# Minibinder mutations against a DUF1273 domain-containing protein

The target was a DUF1273 domain-containing protein from Eubacteriales.

Target sequence: MFASQENGRKDISVCFTGHRAIPPQELPALTERLDRVLEALYQHGFRDFICGGALGFDTLAAQRILLMRTHHADVRLRLAIPCSTQSARWKASDCLIYEQLLYAADETVVLSSHYYEGCMYMRNRYMVDNSAFCVCYLNRQKGGTMYTALYAMQEGLPLLNLAIASDCERLIQKTKV

Starting binder: MKTKLKKLLQKLAKRVLQLGEDGDDEDVKKLLEDFKKEADDVDDDDVAEVVKALKSAPNVVKKIFVAMRYFNQLN

All structures and binding changes were predicted by computation rather than measured.

## Helix 4 and the contacts of helix 1

The first mutant combined V61I and F71W in binder helix 4. Val61 had grazed target Arg140, Gln141 and Met146, while Phe71 lay against Met153, Gly156 and Leu157. The mutant ranked better and became the template, the best design so far and the basis for further mutations. Ile61 packed on target Lys142 and Met146, and Trp71 kept the old ring's contacts while hydrogen-bonding to the Leu157 backbone. Either the longer side chain or the indole NH could have helped.

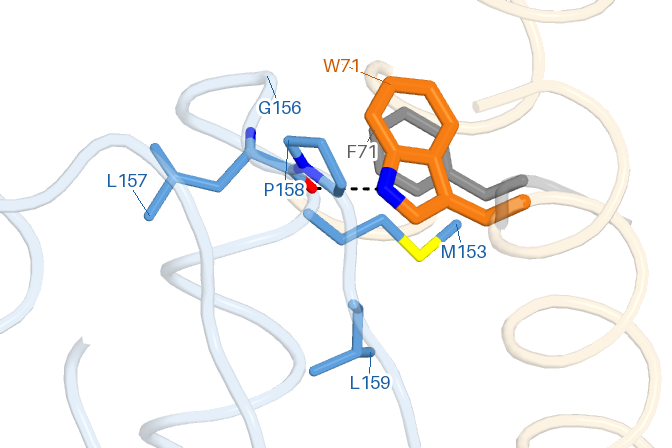
F71W near target Met153, Gly156 and Leu157, with the old side chain gray, the new one orange and target residues blue. Each close-up shows one of several predicted models, with close polar atoms joined by dashes; the description keeps to bonds found in a majority of the models.

I64V and M68A shortened Ile64, which touched target Met146, and Met68, which reached Leu138, Ala149, Leu150, Met153 and Leu159. The calculation strongly disfavored the pair. No reliable pose emerged, plausibly because the smaller side chains left this hydrophobic surface unfilled.

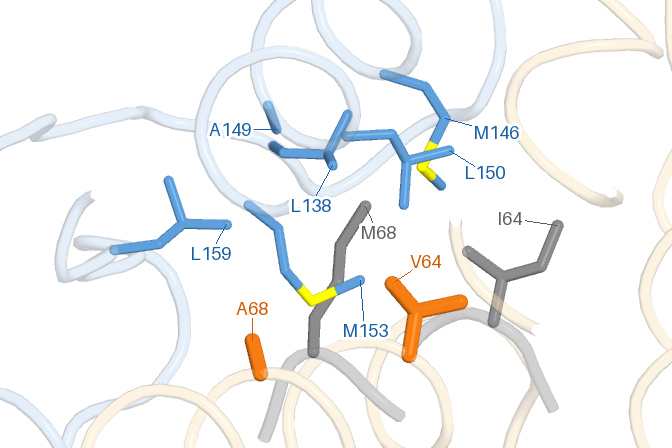
M68A and I64V beside target Leu138, Met146, Leu150 and Leu159.

In helix 1, Q10Y replaced a glutamine hydrogen-bonded to the backbone of target Gln154. This mutation alone ranked far worse, and the binder could not be placed with confidence. A rigid ring may have been unable to reproduce the flexible amide's bond.

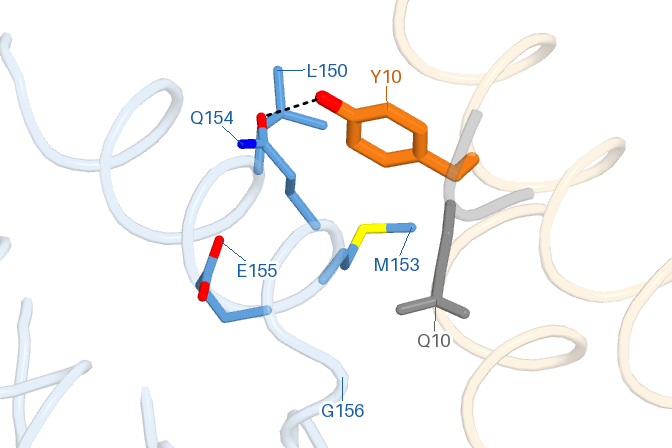
Q10Y near target Met153, Gln154 and Glu155.

The next mutant carried L17Y, I61V, A67L and N72S. Leu17 had nestled among target Tyr147, Leu150, Tyr151 and Gln154, Ile61 met Lys142 and Met146, and Ala67 skimmed Met153. Asn72 had hydrogen-bonded to Arg170 and the Leu159 backbone. Predicted binding was much weaker. The pose shifted, Tyr17 moved to target Gln141, Met146 and Leu150, and Ser72 lost the hydrogen bonds. Tyrosine may have been too bulky for the leucine site, although no mutation was isolated.

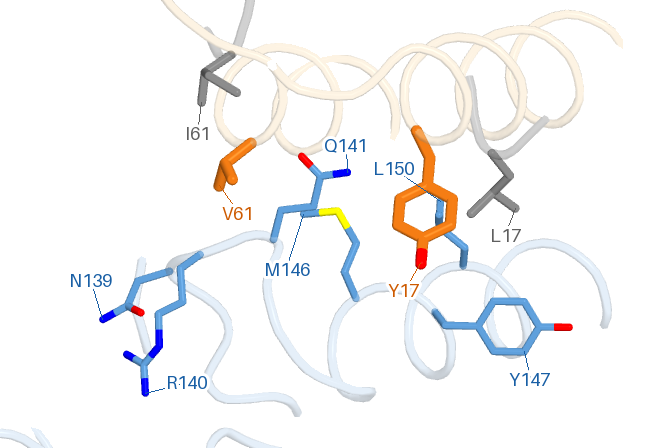
L17Y and I61V near target Gln141, Met146 and Leu150, with the old binder superposed on the new pose.

Q10D and L17V altered the binder's backbone bond to target Gln154 and its packing around Tyr147 and Tyr151. Together they ranked far worse, leaving no dependable model of the complex. Both replacements were shorter and perhaps fell short of their partners.

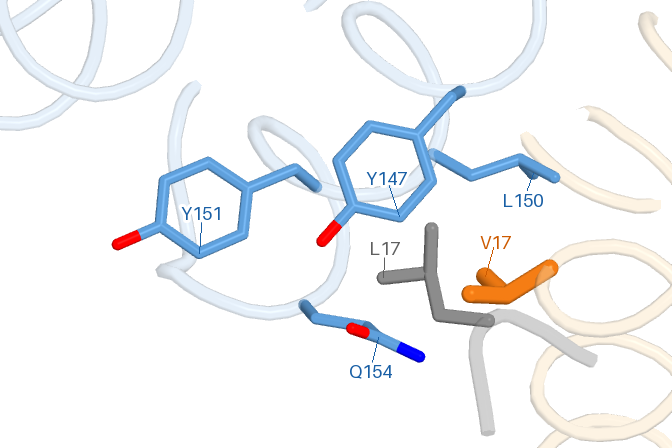
L17V among target Tyr147, Leu150, Tyr151 and Gln154.

L17S, I64L, N72L and Q73W changed binder Leu17 at the target's tyrosines, Ile64 at Met146, Asn72 at Leu159 and Arg170, and Gln73, which brushed Arg170. This set was heavily disfavored by the calculation. The pose was uncertain, but serine offers little hydrophobic surface and a leucine side chain cannot form asparagine's hydrogen bonds.

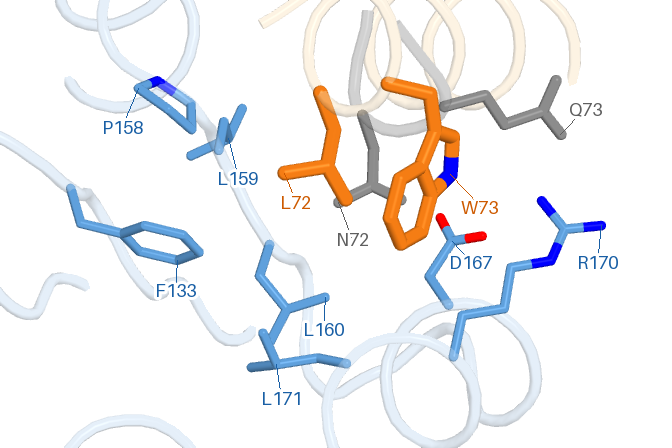
N72L and Q73W near target Leu159, Asp167 and Arg170.

## Around target Leu138, Met146 and Asp167

F65I exchanged a binder ring that rested on target Leu138, Asn139, Arg140 and Met146. The mutant was predicted to bind more tightly and became the template. Ile65 retained Leu138 and Asn139, and binder Asp25 regained a salt bridge to target Lys142 that the first mutant had lost. The compact side chain may have let the helix settle more comfortably.

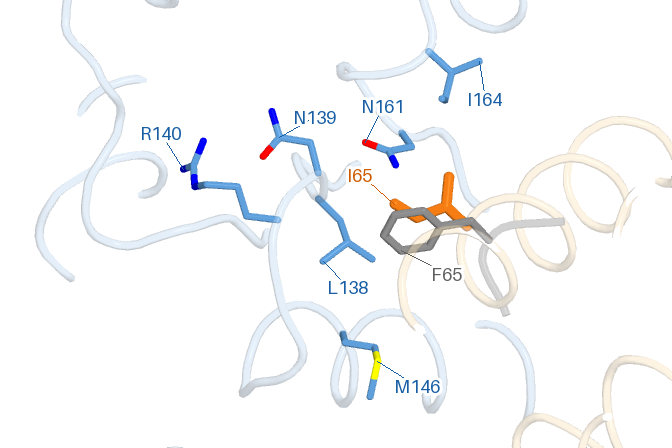
F65I beside target Leu138, Asn139, Arg140 and Met146.

D46A, V60F, R69S and Q73K followed. Binder Asp46 and Val60 had no lasting target contact. Arg69 had touched target Ile164, hydrogen-bonded to Ser166 and paired with Asp167, while Gln73 lay loosely near Asp167 and Arg170. The calculation favored this mutant, and all four mutations entered the template. Phe60 reached target Met146, Ser69 hydrogen-bonded to Asp167, and Lys73 took over the salt bridge. Ala46 stayed clear of the target, and the Asp25 bridge disappeared. Added packing and rearranged polar contacts were both possible sources of the gain.

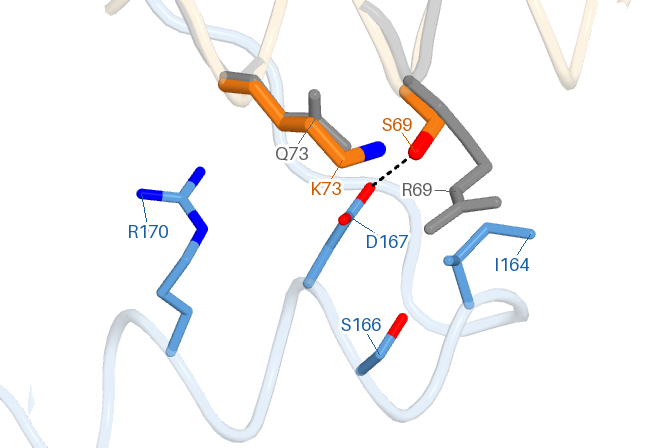
R69S and Q73K near target Ser166, Asp167 and Arg170.

V16I, L17F, I64L and N72S involved binder Val16, Leu17 and Ile64, all touching target Leu150, and Asn72, bonded to Leu159 and Arg170. The mutant ranked well below the template. Ile16 and Leu64 lost Leu150, Phe17 left the target's tyrosines, and Ser72 kept only the Leu159 bond. Side-chain shape apparently mattered here as well as hydrophobicity.

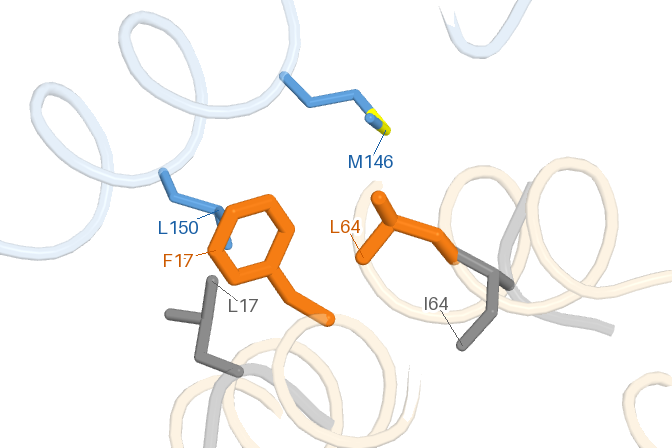
L17F and I64L at target Met146 and Leu150, with the old binder overlaid on the new pose.

K62V and I64K replaced binder Lys62, which had no stable target contact, and Ile64, packed on target Met146 and Leu150. Much weaker binding was predicted, with no trustworthy pose. Placing a charge against these nonpolar residues was the likelier cause.

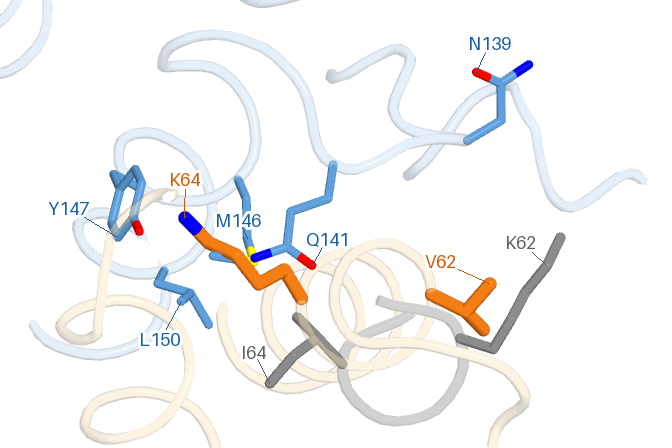
I64K and K62V near target Met146 and Leu150, with the mutant laid onto the template's pose.

Q10R, E21D, F60Y and I61V were tested together. Gln10 had bonded to the backbone of target Met153 and Gln154, and Glu21, in a binder loop, had bonded to Tyr121 and touched Tyr147. Phe60 and Ile61 shared Met146, with Ile61 also reaching Leu138, Arg140 and Gln141. The combination ranked worse. Arg10 kept the Gln154 bond and Tyr60 kept Met146, but Asp21 lost both tyrosines and Val61 held only Gln141. The shorter side chains at 21 and 61 may have lacked the necessary reach.

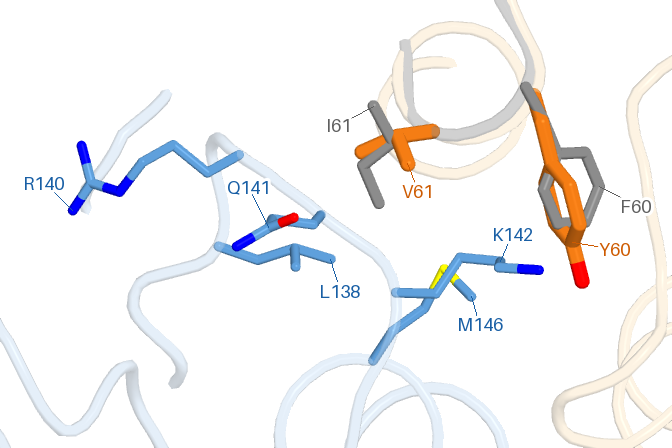
I61V and F60Y near target Arg140, Gln141, Lys142 and Met146.

## The binder's C-terminal region and its neighbors

I61V, M68I, W71L and K73Q affected Ile61 at target Leu138 and Met146, Met68 at Leu138, Ala149, Leu150 and Leu159, Trp71 at Met153, Gly156 and Leu157, and Lys73 at Asp167. The calculation placed this mutant far behind the template. Val61 lost Leu138 and Met146, Ile68 touched only Met153 and Leu159, and both the Leu157 hydrogen bond and the Asp167 salt bridge vanished. These losses probably accumulated.

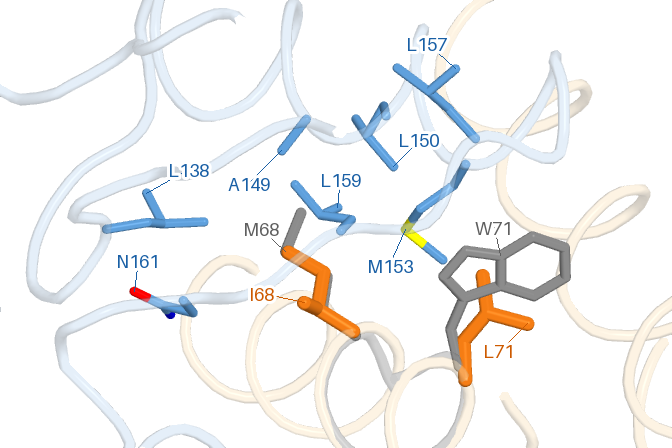
M68I and W71L near target Leu150, Met153, Leu157 and Leu159.

F60S and N72Y removed the binder's ring at target Met146 and its amide bonded to Leu159 and Arg170. The pair was predicted to bind more weakly. Ser60 made no steady contact, and Tyr72 packed on target Leu159, Leu160, Asp167 and Arg170 without hydrogen bonding. The Asp25 bridge returned, but the new contacts seemingly did not offset the losses.

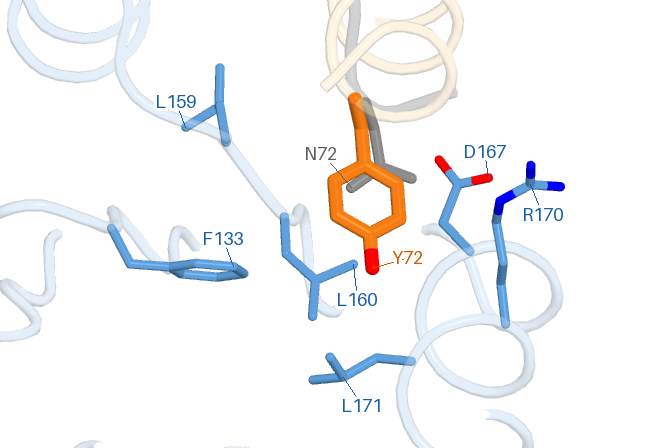
N72Y beside target Leu159, Leu160, Asp167 and Arg170.

L9V and K73Q changed binder Leu9, which rested on target Met153, and Lys73, the partner of Asp167. The result ranked far worse. Val9 scarcely reached Met153, and Gln73 lay against Arg170 with no salt bridge. Because earlier templates had tolerated Gln73, its cost may have depended on the accompanying loss of Arg69, or L9V may have dominated.

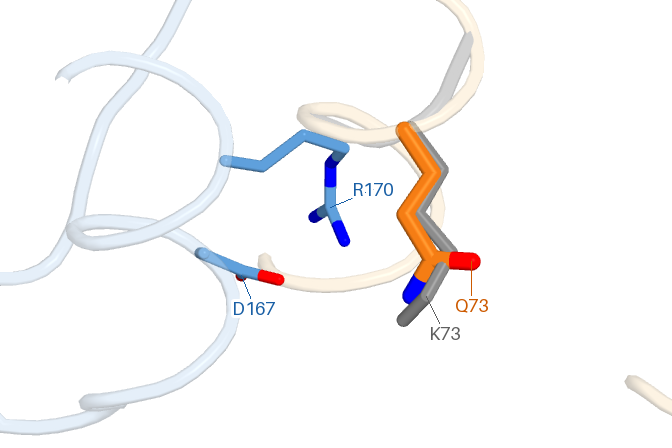
K73Q near target Asp167 and Arg170.

## The loop after helix 1 and the face of helix 4

V16A, G20R, E21F and S69D replaced binder Val16 at target Leu150, Gly20 at the edge of Tyr147, and Glu21 and Ser69, hydrogen-bonded to Tyr121 and Asp167 respectively. The calculation disfavored them by a wide margin. Ala16 still touched Leu150, Arg20 found no steady partner, and Phe21 packed on Met146 and Tyr147 but lost Tyr121. Asp69 sat close to target Asp167, suggesting charge repulsion.

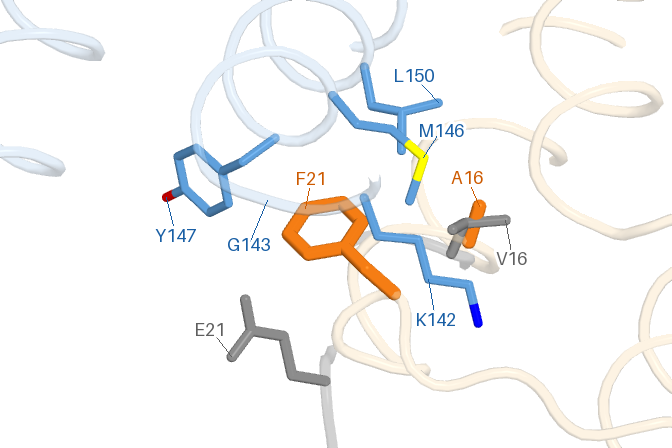
E21F and V16A near target Met146, Tyr147 and Leu150, with the old binder superposed on the new pose.

I61Y and M68W enlarged binder Ile61, which met target Leu138, Arg140, Gln141 and Met146, and Met68, lodged against Leu138, Ala149, Leu150 and Leu159. This mutant was predicted to bind far more weakly. Tyr61 left Met146 but hydrogen-bonded to the backbone of target residues 138–140, and Trp68 added Met146. These contacts did not explain the outcome. Crowding was possible, since binder Gln10, Glu21 and Ile65 lost contacts elsewhere.

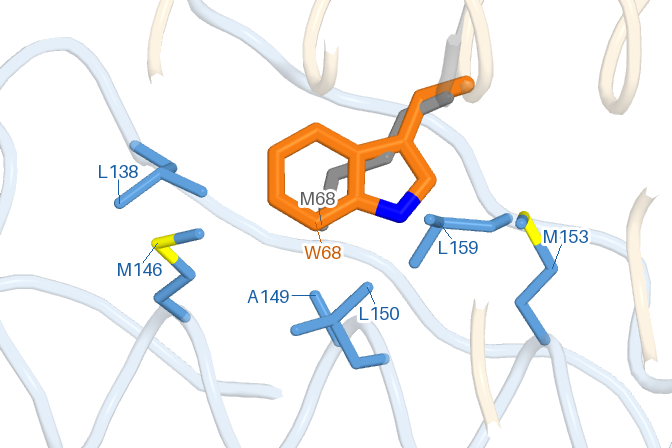
M68W among target Leu138, Met146, Ala149, Leu150 and Leu159.

## What the target wants from a binder

The best design carried D46A, V60F, V61I, F65I, R69S, F71W and Q73K. It ranked far better than the start, with a confidently predicted interface.

Final binder: MKTKLKKLLQKLAKRVLQLGEDGDDEDVKKLLEDFKKEADDVDDDAVAEVVKALKSAPNFIKKIIVAMSYWNKLN

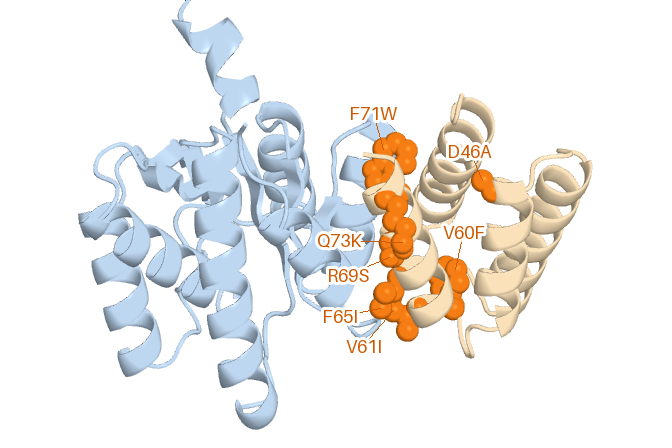
The final complex, with the target pale blue, the binder pale orange and side chains that differ from the start shown as orange spheres.

The predictions favored closely fitted nonpolar side chains over target Leu138, Met146, Leu150 and Met153. Binder Leu9, Ala13, Val16 and Leu17 supplied these from helix 1, and Phe60, Ile61, Ile64, Ile65, Met68 and Trp71 from helix 4. Around them, the preferred design placed hydrogen-bonding groups: Gln10 and Trp71 toward the target backbone, Glu21 toward Tyr121, and Asn72 toward Leu159 and Arg170. Target Asp167 was met by Ser69 and the positive charge of Lys73.

The calculation disfavored mutants that resized or reshaped binder positions 17, 64 or 68, put a charge at 64, placed an acid beside target Asp167, or traded Gln10 or Asn72 for an aromatic ring. Only Q10Y and F65I were tested singly, so the other preferences were inferred from combinations.